# Side-chain chemistry at a minibinder interface with a Nif11 domain-containing protein

A binder at this site must cover exposed nonpolar side chains while accommodating the charged groups around them, which are costly to remove from water. The site is a mostly helical, largely acidic surface of a Nif11 domain-containing protein from Eubacteriales. All structures and binding outcomes described here are computed rather than measured.

Target sequence: MDVGEKLEQLKNLSIADVSLKQRLLDTKTSETPLSDFCRIAREAGVELYEMDVVAFGEDSYAAMRRSTNGGGENAPLLKWENDAYEMFMAELEMI

Starting 65-residue minibinder: MSLALQREIRKTLIDYLEENGIPYSIEPVDEDGELYALKYRTPDGELRILYFKKDGRIVRRVVIN

Co-folded model of the target and the binder:
Amino acid sequence: MDVGEKLEQLKNLSIADVSLKQRLLDTKTSETPLSDFCRIAREAGVELYEMDVVAFGEDSYAAMRRSTNGGGENAPLLKWENDAYEMFMAELEMI
Amino acid sequence: MSLALQREIRKTLIDYLEENGIPYSIEPVDEDGELYALKYRTPDGELRILYFKKDGRIVRRVVIN
């Protein structure tokens, strides 16, 4: 299961379990948000590790830059700035 | 993006590069040592640069390729 599929699985579990959803959202105020996020995912049965999340964000950023291939380095200002954790949390707040 | 998360992203990346023997460099960019560049190359050959401050805040990302 690739990282994108793991994140989707975690989202689906959070739809079915509001306690899990709240635990994930609460990581935003943790001293170690990413570590806590991945630990909660693993406790829920999703084998997600910190580097999976970091690498997914970096790969998504690189893909976005290639698809917009305009010669410049500047990406549009985005609320989440290509961070996978932040994008996931934003999606989670919407459900 | 919180400072705590930014510090974790940097630490996680550095730990990964070291654990897997992937060459990288960390160099100051300016004379005052306020800004650093972490440079590494992905297995598929893309050069990636993460600019960060001494306190760990990520300032900019650059992808070449």
């Amino acid at each position: 299961m690739d990282v994108g599929e793991k994140l989707e699985q975690l989202k689906n579990l959070s739809i079915a379990d509001v306690s899990l959803k709240q635990r994930l959202l609460d990581t935003k105020t943790s001293e170690t948000p990413l570590s806590d996020f991945c630990r909660i995912a693993r406790e829920a049965g999703v084998e997600l590790y910190e580097m999976d999340v970091v690498a997914f964000g970096e790969d998504s950023y690189a893909a976005m830059r290639r698809s917009t291939n305009g010669g410049g380095e500047n990406a549009p200002l985005l609320k989440w700035e290509n961070d996978a954790y932040e994008m996931f949390m934003a999606e989670l707040e919407m459900i | 993006m919180s400072l705590a998360l930014q510090r974790e992203i940097r630490k996680t990346l550095i730990d990964y590069l070291e654990e897997n023997g992937i060459p990288y460099s960390i160099e100051p960019v300016d004379e005052d040592g306020e800004l650093y560049a972490l440079k590494y190359r992905t297995p598929d050959g893309e050069l990636r640069i993460l600019y960060f401050k001494k306190d760990g805040r990520i300032v900019r990302r650059v992808v070449i390729n």

Each mutant is made from, and compared with, the template, meaning the best design so far. All mutations are in the binder.

## E8L

E8L is predicted to bind much more weakly. Binder Glu8, in helix 1, rests against target Thr32 and Leu34 and hydrogen-bonds to the backbone of Leu34 and Ser35. Leucine cannot make these bonds, which may be why the mutant has no reliable docking position.

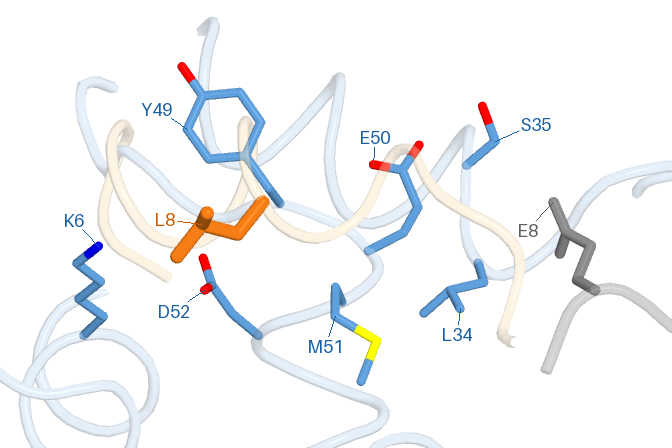
E8L overlaid on the template's pose, with the old side chain gray, the new one orange, and target residues including Leu34 and Ser35 blue. These views use one predicted model apiece and draw its polar contacts as dashes; some don't hold up in repeat predictions, and the text doesn't count them.

## L5F

L5F is expected to enhance affinity and is carried forward. In helix 1, binder Leu5 contacts target Tyr85 and Glu86, whereas phenylalanine meets Pro33, Leu34 and Tyr85. The larger ring probably spans this nonpolar patch better. Elsewhere, binder Val63 gains contact with target Arg65, and binder Arg48 nears the like-charged target Arg66.

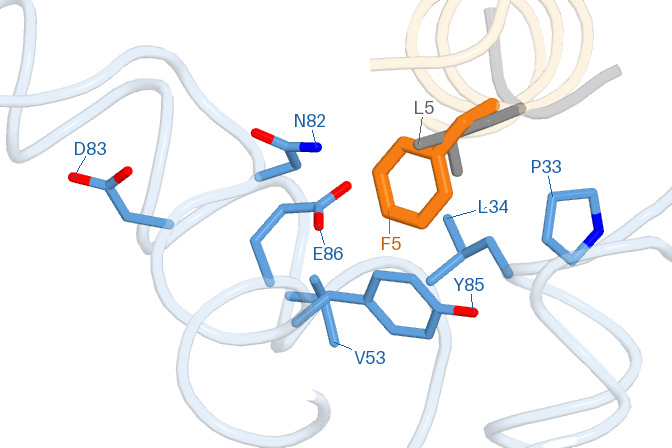
L5F among target residues including Pro33, Leu34, Tyr85 and Glu86.

## L50T

The L50T mutant ranks far lower. Both side chains at this strand 3 position only graze target Glu58, but binder Val63 loses its contact with target Arg65. A smaller, more polar residue may disturb the binder's own packing.

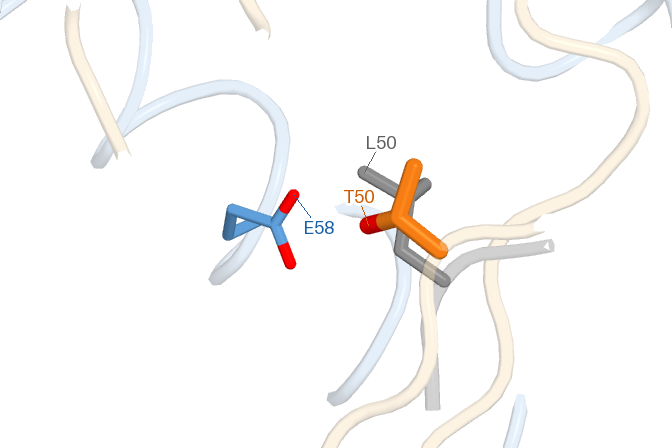
L50T beside target Glu58.

## R61F

R61F is expected to reduce affinity sharply. Binder Arg61, in strand 4, lies against target Glu58, Tyr61 and Trp80, with a salt bridge to Glu58 and a backbone hydrogen bond to Tyr61. The mutant cannot be placed with confidence, plausibly because phenylalanine offers the carboxylate no countercharge.

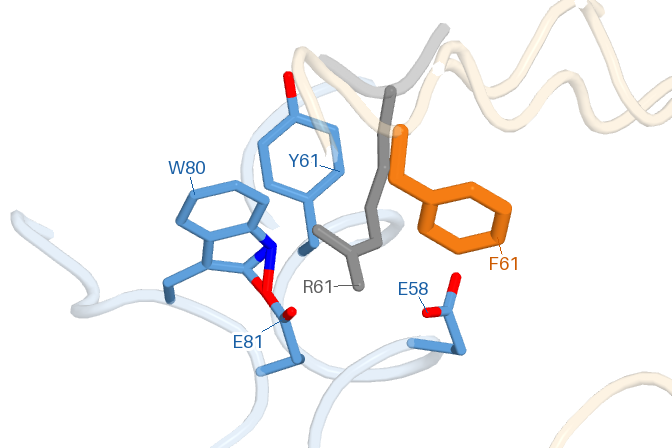
R61F overlaid on the template's pose, near target Glu58, Tyr61 and Trp80.

## R10M

R10M is predicted to bind more tightly and becomes the template. Neither residue at this helix 1 position touches the target consistently, so the contacts do not explain the gain.

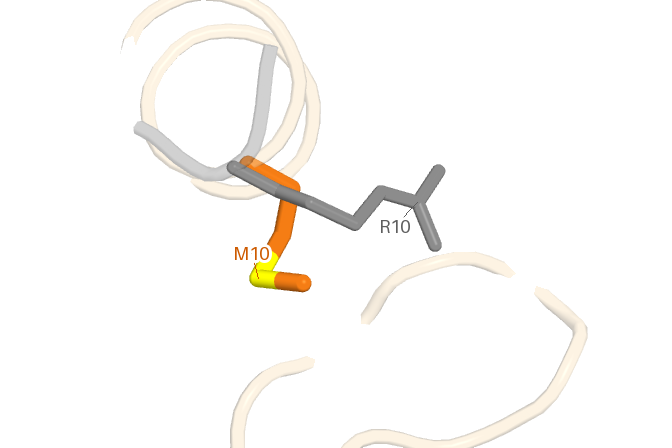
R10M, with no target residue close enough to draw.

## E8Q and Y51V

Together, E8Q and Y51V leave predicted affinity about the same, and neither is kept. Binder Gln8 preserves the glutamate's contacts, including the bonds to the target backbone, and adds a hydrogen bond to target Ser35. This suggests that hydrogen bonding matters more here than charge. Binder position 51, in strand 3, stays off the interface.

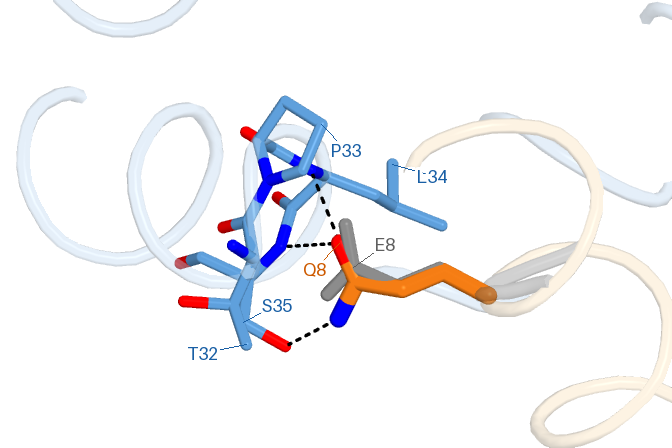
E8Q with target Thr32, Pro33, Leu34 and Ser35.

## I9V and E46K

The mutant carrying I9V and E46K is expected to be a much weaker binder. In strand 3, binder Glu46 forms a salt bridge with target Arg66, which lysine turns into a meeting of like charges. In helix 1, Val9 keeps the isoleucine's contact with target Val54.

The pose shifts, bringing binder Val9, Leu50, Ile58 and Arg61 against target Trp80. Binder Arg48 parts from target Asp59 and Arg66, and binder Val63 from target Ala62. Repulsion is a plausible cause, although neither mutation is tested alone.

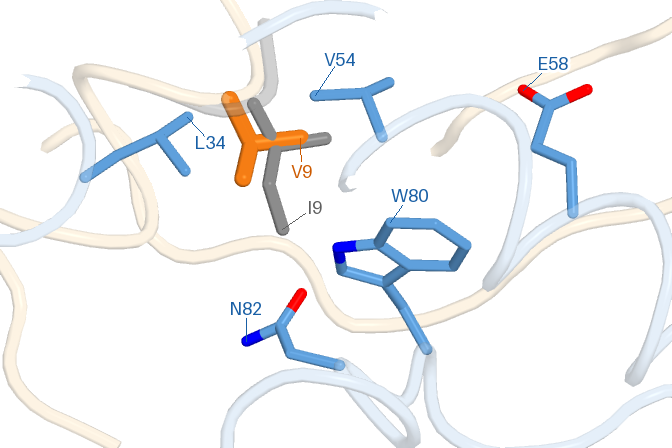
I9V with target residues including Val54 and Trp80.

## I9K

I9K ranks far below the template. Binder Ile9 makes a nonpolar contact with target Val54, and with lysine no dependable pose emerges. The likely cost is burying a charge against hydrocarbon.

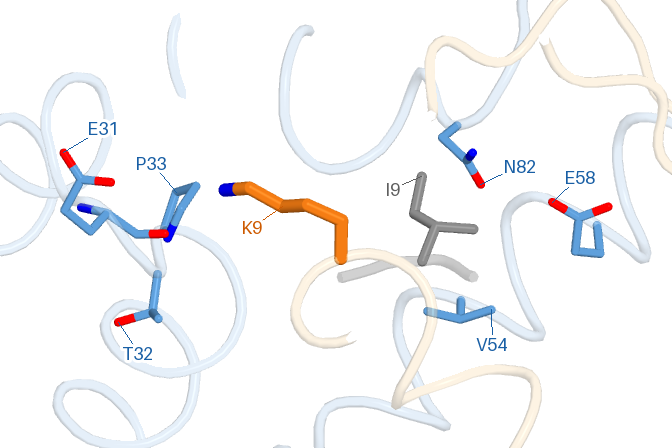
I9K overlaid on the template's pose, near target residues including Val54 and Glu58.

## Y51V

Alone, Y51V ranks level with the template and is not adopted. Neither side chain has a lasting target contact. The result also suggests that E8Q was neutral in the earlier pair.

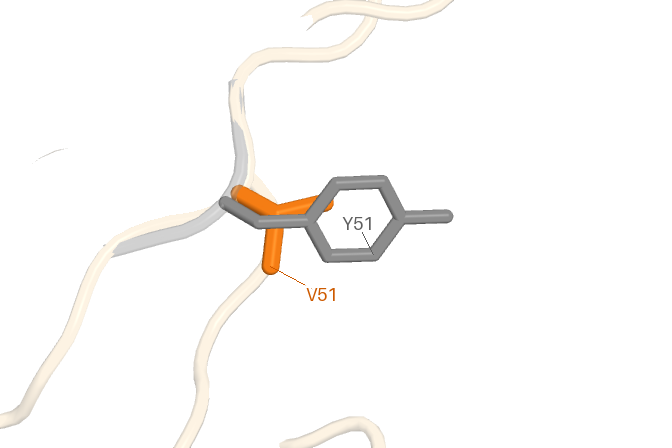
Y51V, with no target residue within drawing range.

## L13N and I58D

Combining L13N with I58D is expected to reduce affinity greatly. Binder Leu13, in helix 1, only brushes target Met51 and Val54, and binder Ile58, in a loop, has no persistent target partner. The mutant nonetheless lacks a credible pose. Either polar replacement might weaken the binder's hydrophobic packing.

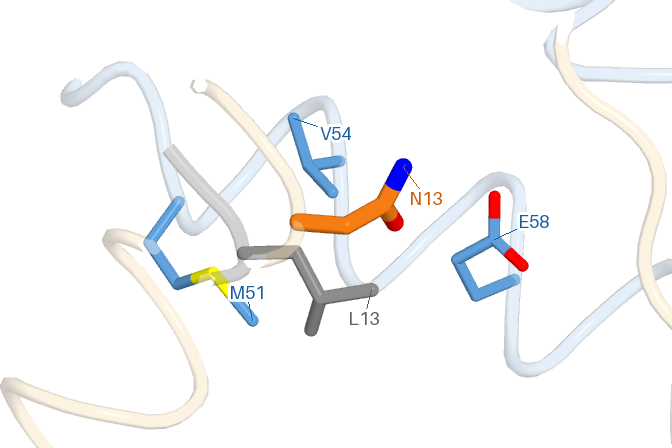
L13N overlaid on the template's pose, near target Met51, Val54 and Glu58.

## E8N and R61F

With E8N and R61F, the design is predicted to bind far more weakly. The mutations shorten the side chain that bonds to the backbone of target Leu34 and Ser35 and remove the salt bridge to target Glu58, leaving the pose uncertain. R61F is already damaging alone, so little can be inferred about asparagine.

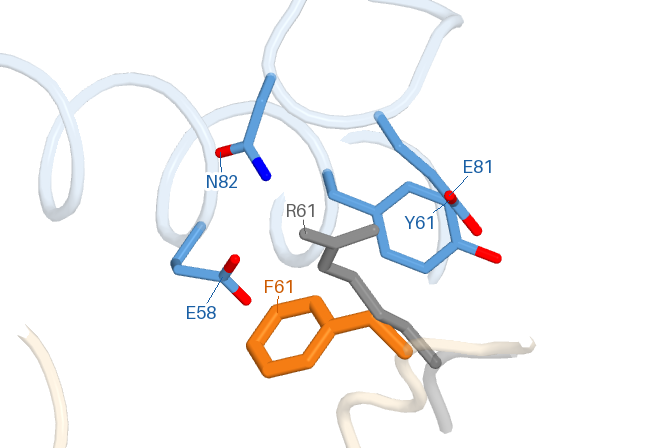
R61F in the double mutant, overlaid on the template's pose near target Glu58 and Tyr61.

## F5L

The reversion F5L ranks much lower. Binder Leu5 returns to target Tyr85 and Glu86 and gives up Pro33 and Leu34. Binder Val63 gains contact with target Tyr61, which apparently does not make up for the ring's reach.

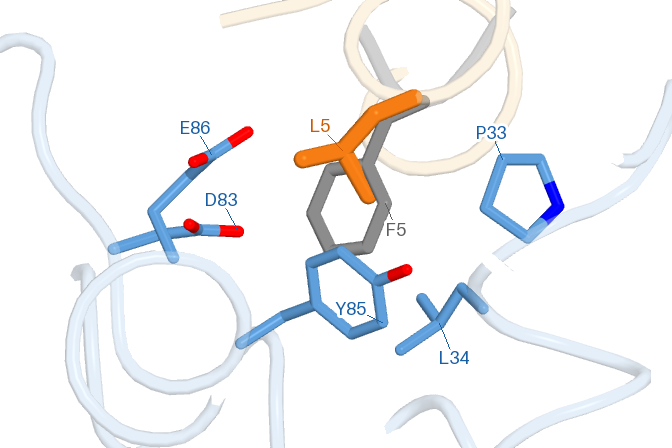
F5L with target Pro33, Leu34, Asp83, Tyr85 and Glu86.

## M1F

M1F is expected to give a much weaker binder. The binder's N-terminal methionine lightly touches target Glu86, while phenylalanine makes a backbone hydrogen bond to it. This small difference does not account for the loss.

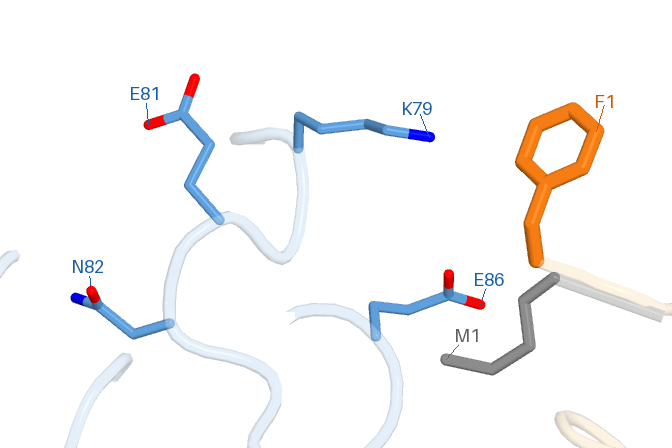
M1F with target Lys79, Glu81, Asn82 and Glu86.

## T12M and R48K

A large reduction in affinity is predicted for T12M with R48K. Binder Thr12, in helix 1, nestles against target Glu50, Met51 and Val54, and binder Arg48, in strand 3, pairs with target Asp59. The mutant has no well-defined placement. Methionine may be too long, or lysine may pair poorly, but the effects cannot be separated.

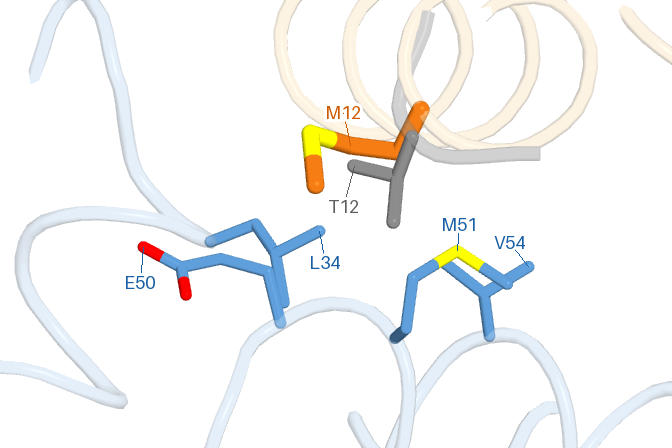
T12M with target Leu34, Glu50, Met51 and Val54.

## E18K and G33R

The pair E18K and G33R is expected to make a stronger binder, and both enter the template. Position 18 in helix 1 and position 33 in a loop lack stable target contacts before and after, although binder Arg61 gains a backbone hydrogen bond to target Arg65. Added positive charge may attract the acidic target from a distance, but neither mutation can be credited individually.

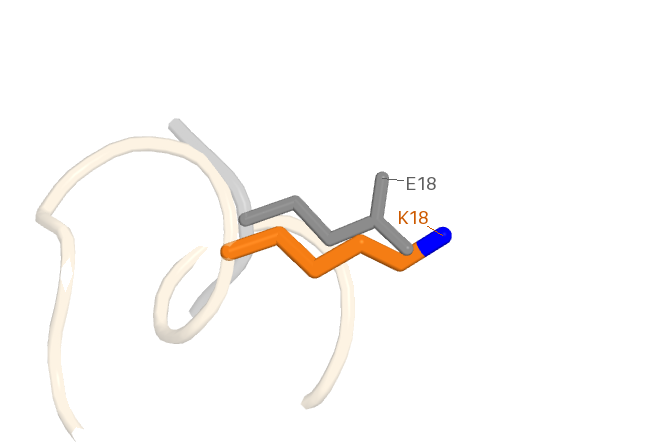
E18K, with no target residue near enough to show.

## Y40L and R48K

Y40L with R48K ranks far lower. In strand 2, leucine loses the faint contact of binder Tyr40 with target Glu58. Binder Lys48 forms a salt bridge with target Glu58, where arginine paired with Asp59.

Binder Arg61 and Val63 lose target Arg65, and binder Ala4 loses target Glu31. New hydrogen bonds, from binder Glu8 to target Ser35 and binder Arg61 to target Tyr61, seem not to compensate. Both mutants containing R48K fare badly, but each has a second mutation.

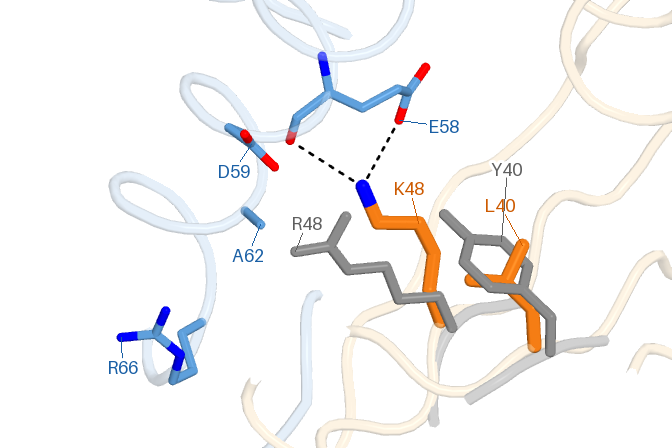
R48K and Y40L with target Glu58, Asp59, Ala62 and Arg66.

## L13F

L13F is predicted to bind much more weakly. Binder Leu13 lies just within reach of target Met51 and Val54, and phenylalanine yields no trustworthy pose. Given the earlier mutant containing L13N, this position may depend on shape as well as hydrophobicity.

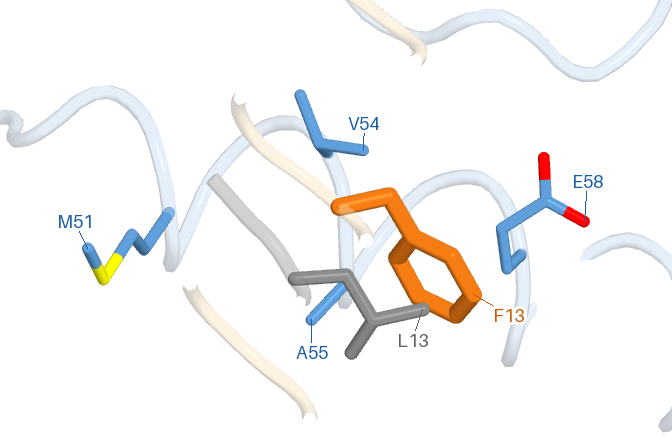
L13F with target Met51, Val54, Ala55 and Glu58.

## F5M and E8D

F5M combined with E8D is expected to reduce affinity. Binder Met5 still meets target Pro33, Leu34 and Tyr85, and binder Asp8 retains the glutamate's partners, so the contacts leave the decline unexplained. A more flexible side chain at 5 or a shorter one at 8 may fit less well.

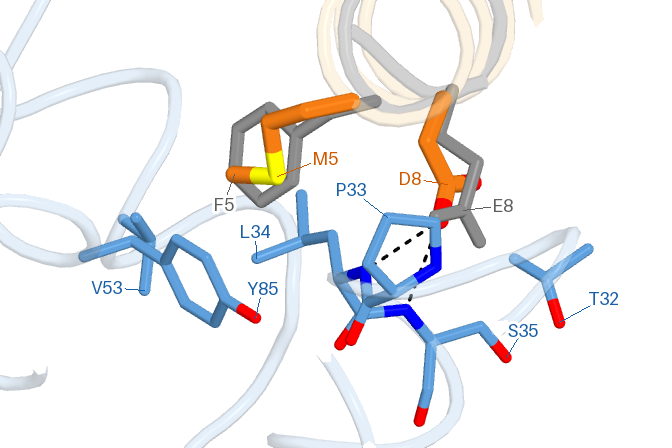
E8D and F5M with target residues including Pro33, Leu34, Ser35 and Tyr85.

## The design with L5F, R10M, E18K and G33R

The best design carries these four mutations, ranks far higher than the start, and has a confidently predicted interface.

Final sequence: MSLAFQREIMKTLIDYLKENGIPYSIEPVDEDRELYALKYRTPDGELRILYFKKDGRIVRRVVIN

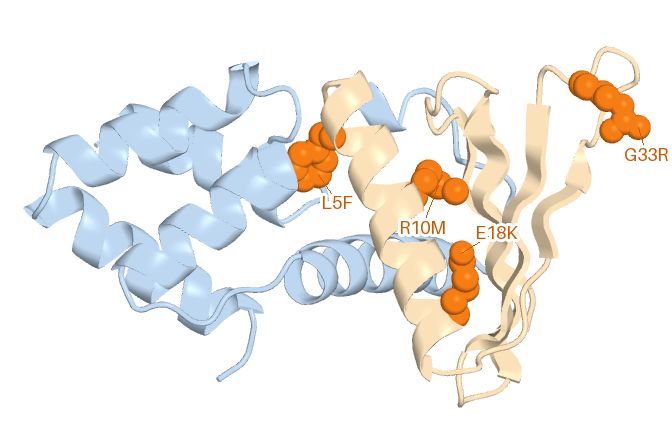
The final complex, with the target pale blue, the binder pale orange, and side chains that differ from the start as orange spheres.

Along binder helix 1, the predictions favor phenylalanine at 5 against target Pro33, Leu34 and Tyr85, and glutamate or glutamine at 8 to bond with the backbone of target Leu34 and Ser35. They also favor a nonpolar residue at 9 against target Val54. Binder Thr12 and Tyr16 cover target Met51, though their individual importance is untested.

On the strands, the favored design matches charges: binder Glu46 with target Arg66, binder Arg48 with target Asp59, and binder Arg61 with target Glu58. Outside the main contacts, it has methionine at 1 and 10, leucine at 13 and 50, and added positive charge.

Single mutants argue against leucine at 5 or 8, lysine at 9, threonine at 50, and phenylalanine at 1, 13 or 61. The predictions also discourage lysine at 46 or 48, although that evidence comes only from paired mutations.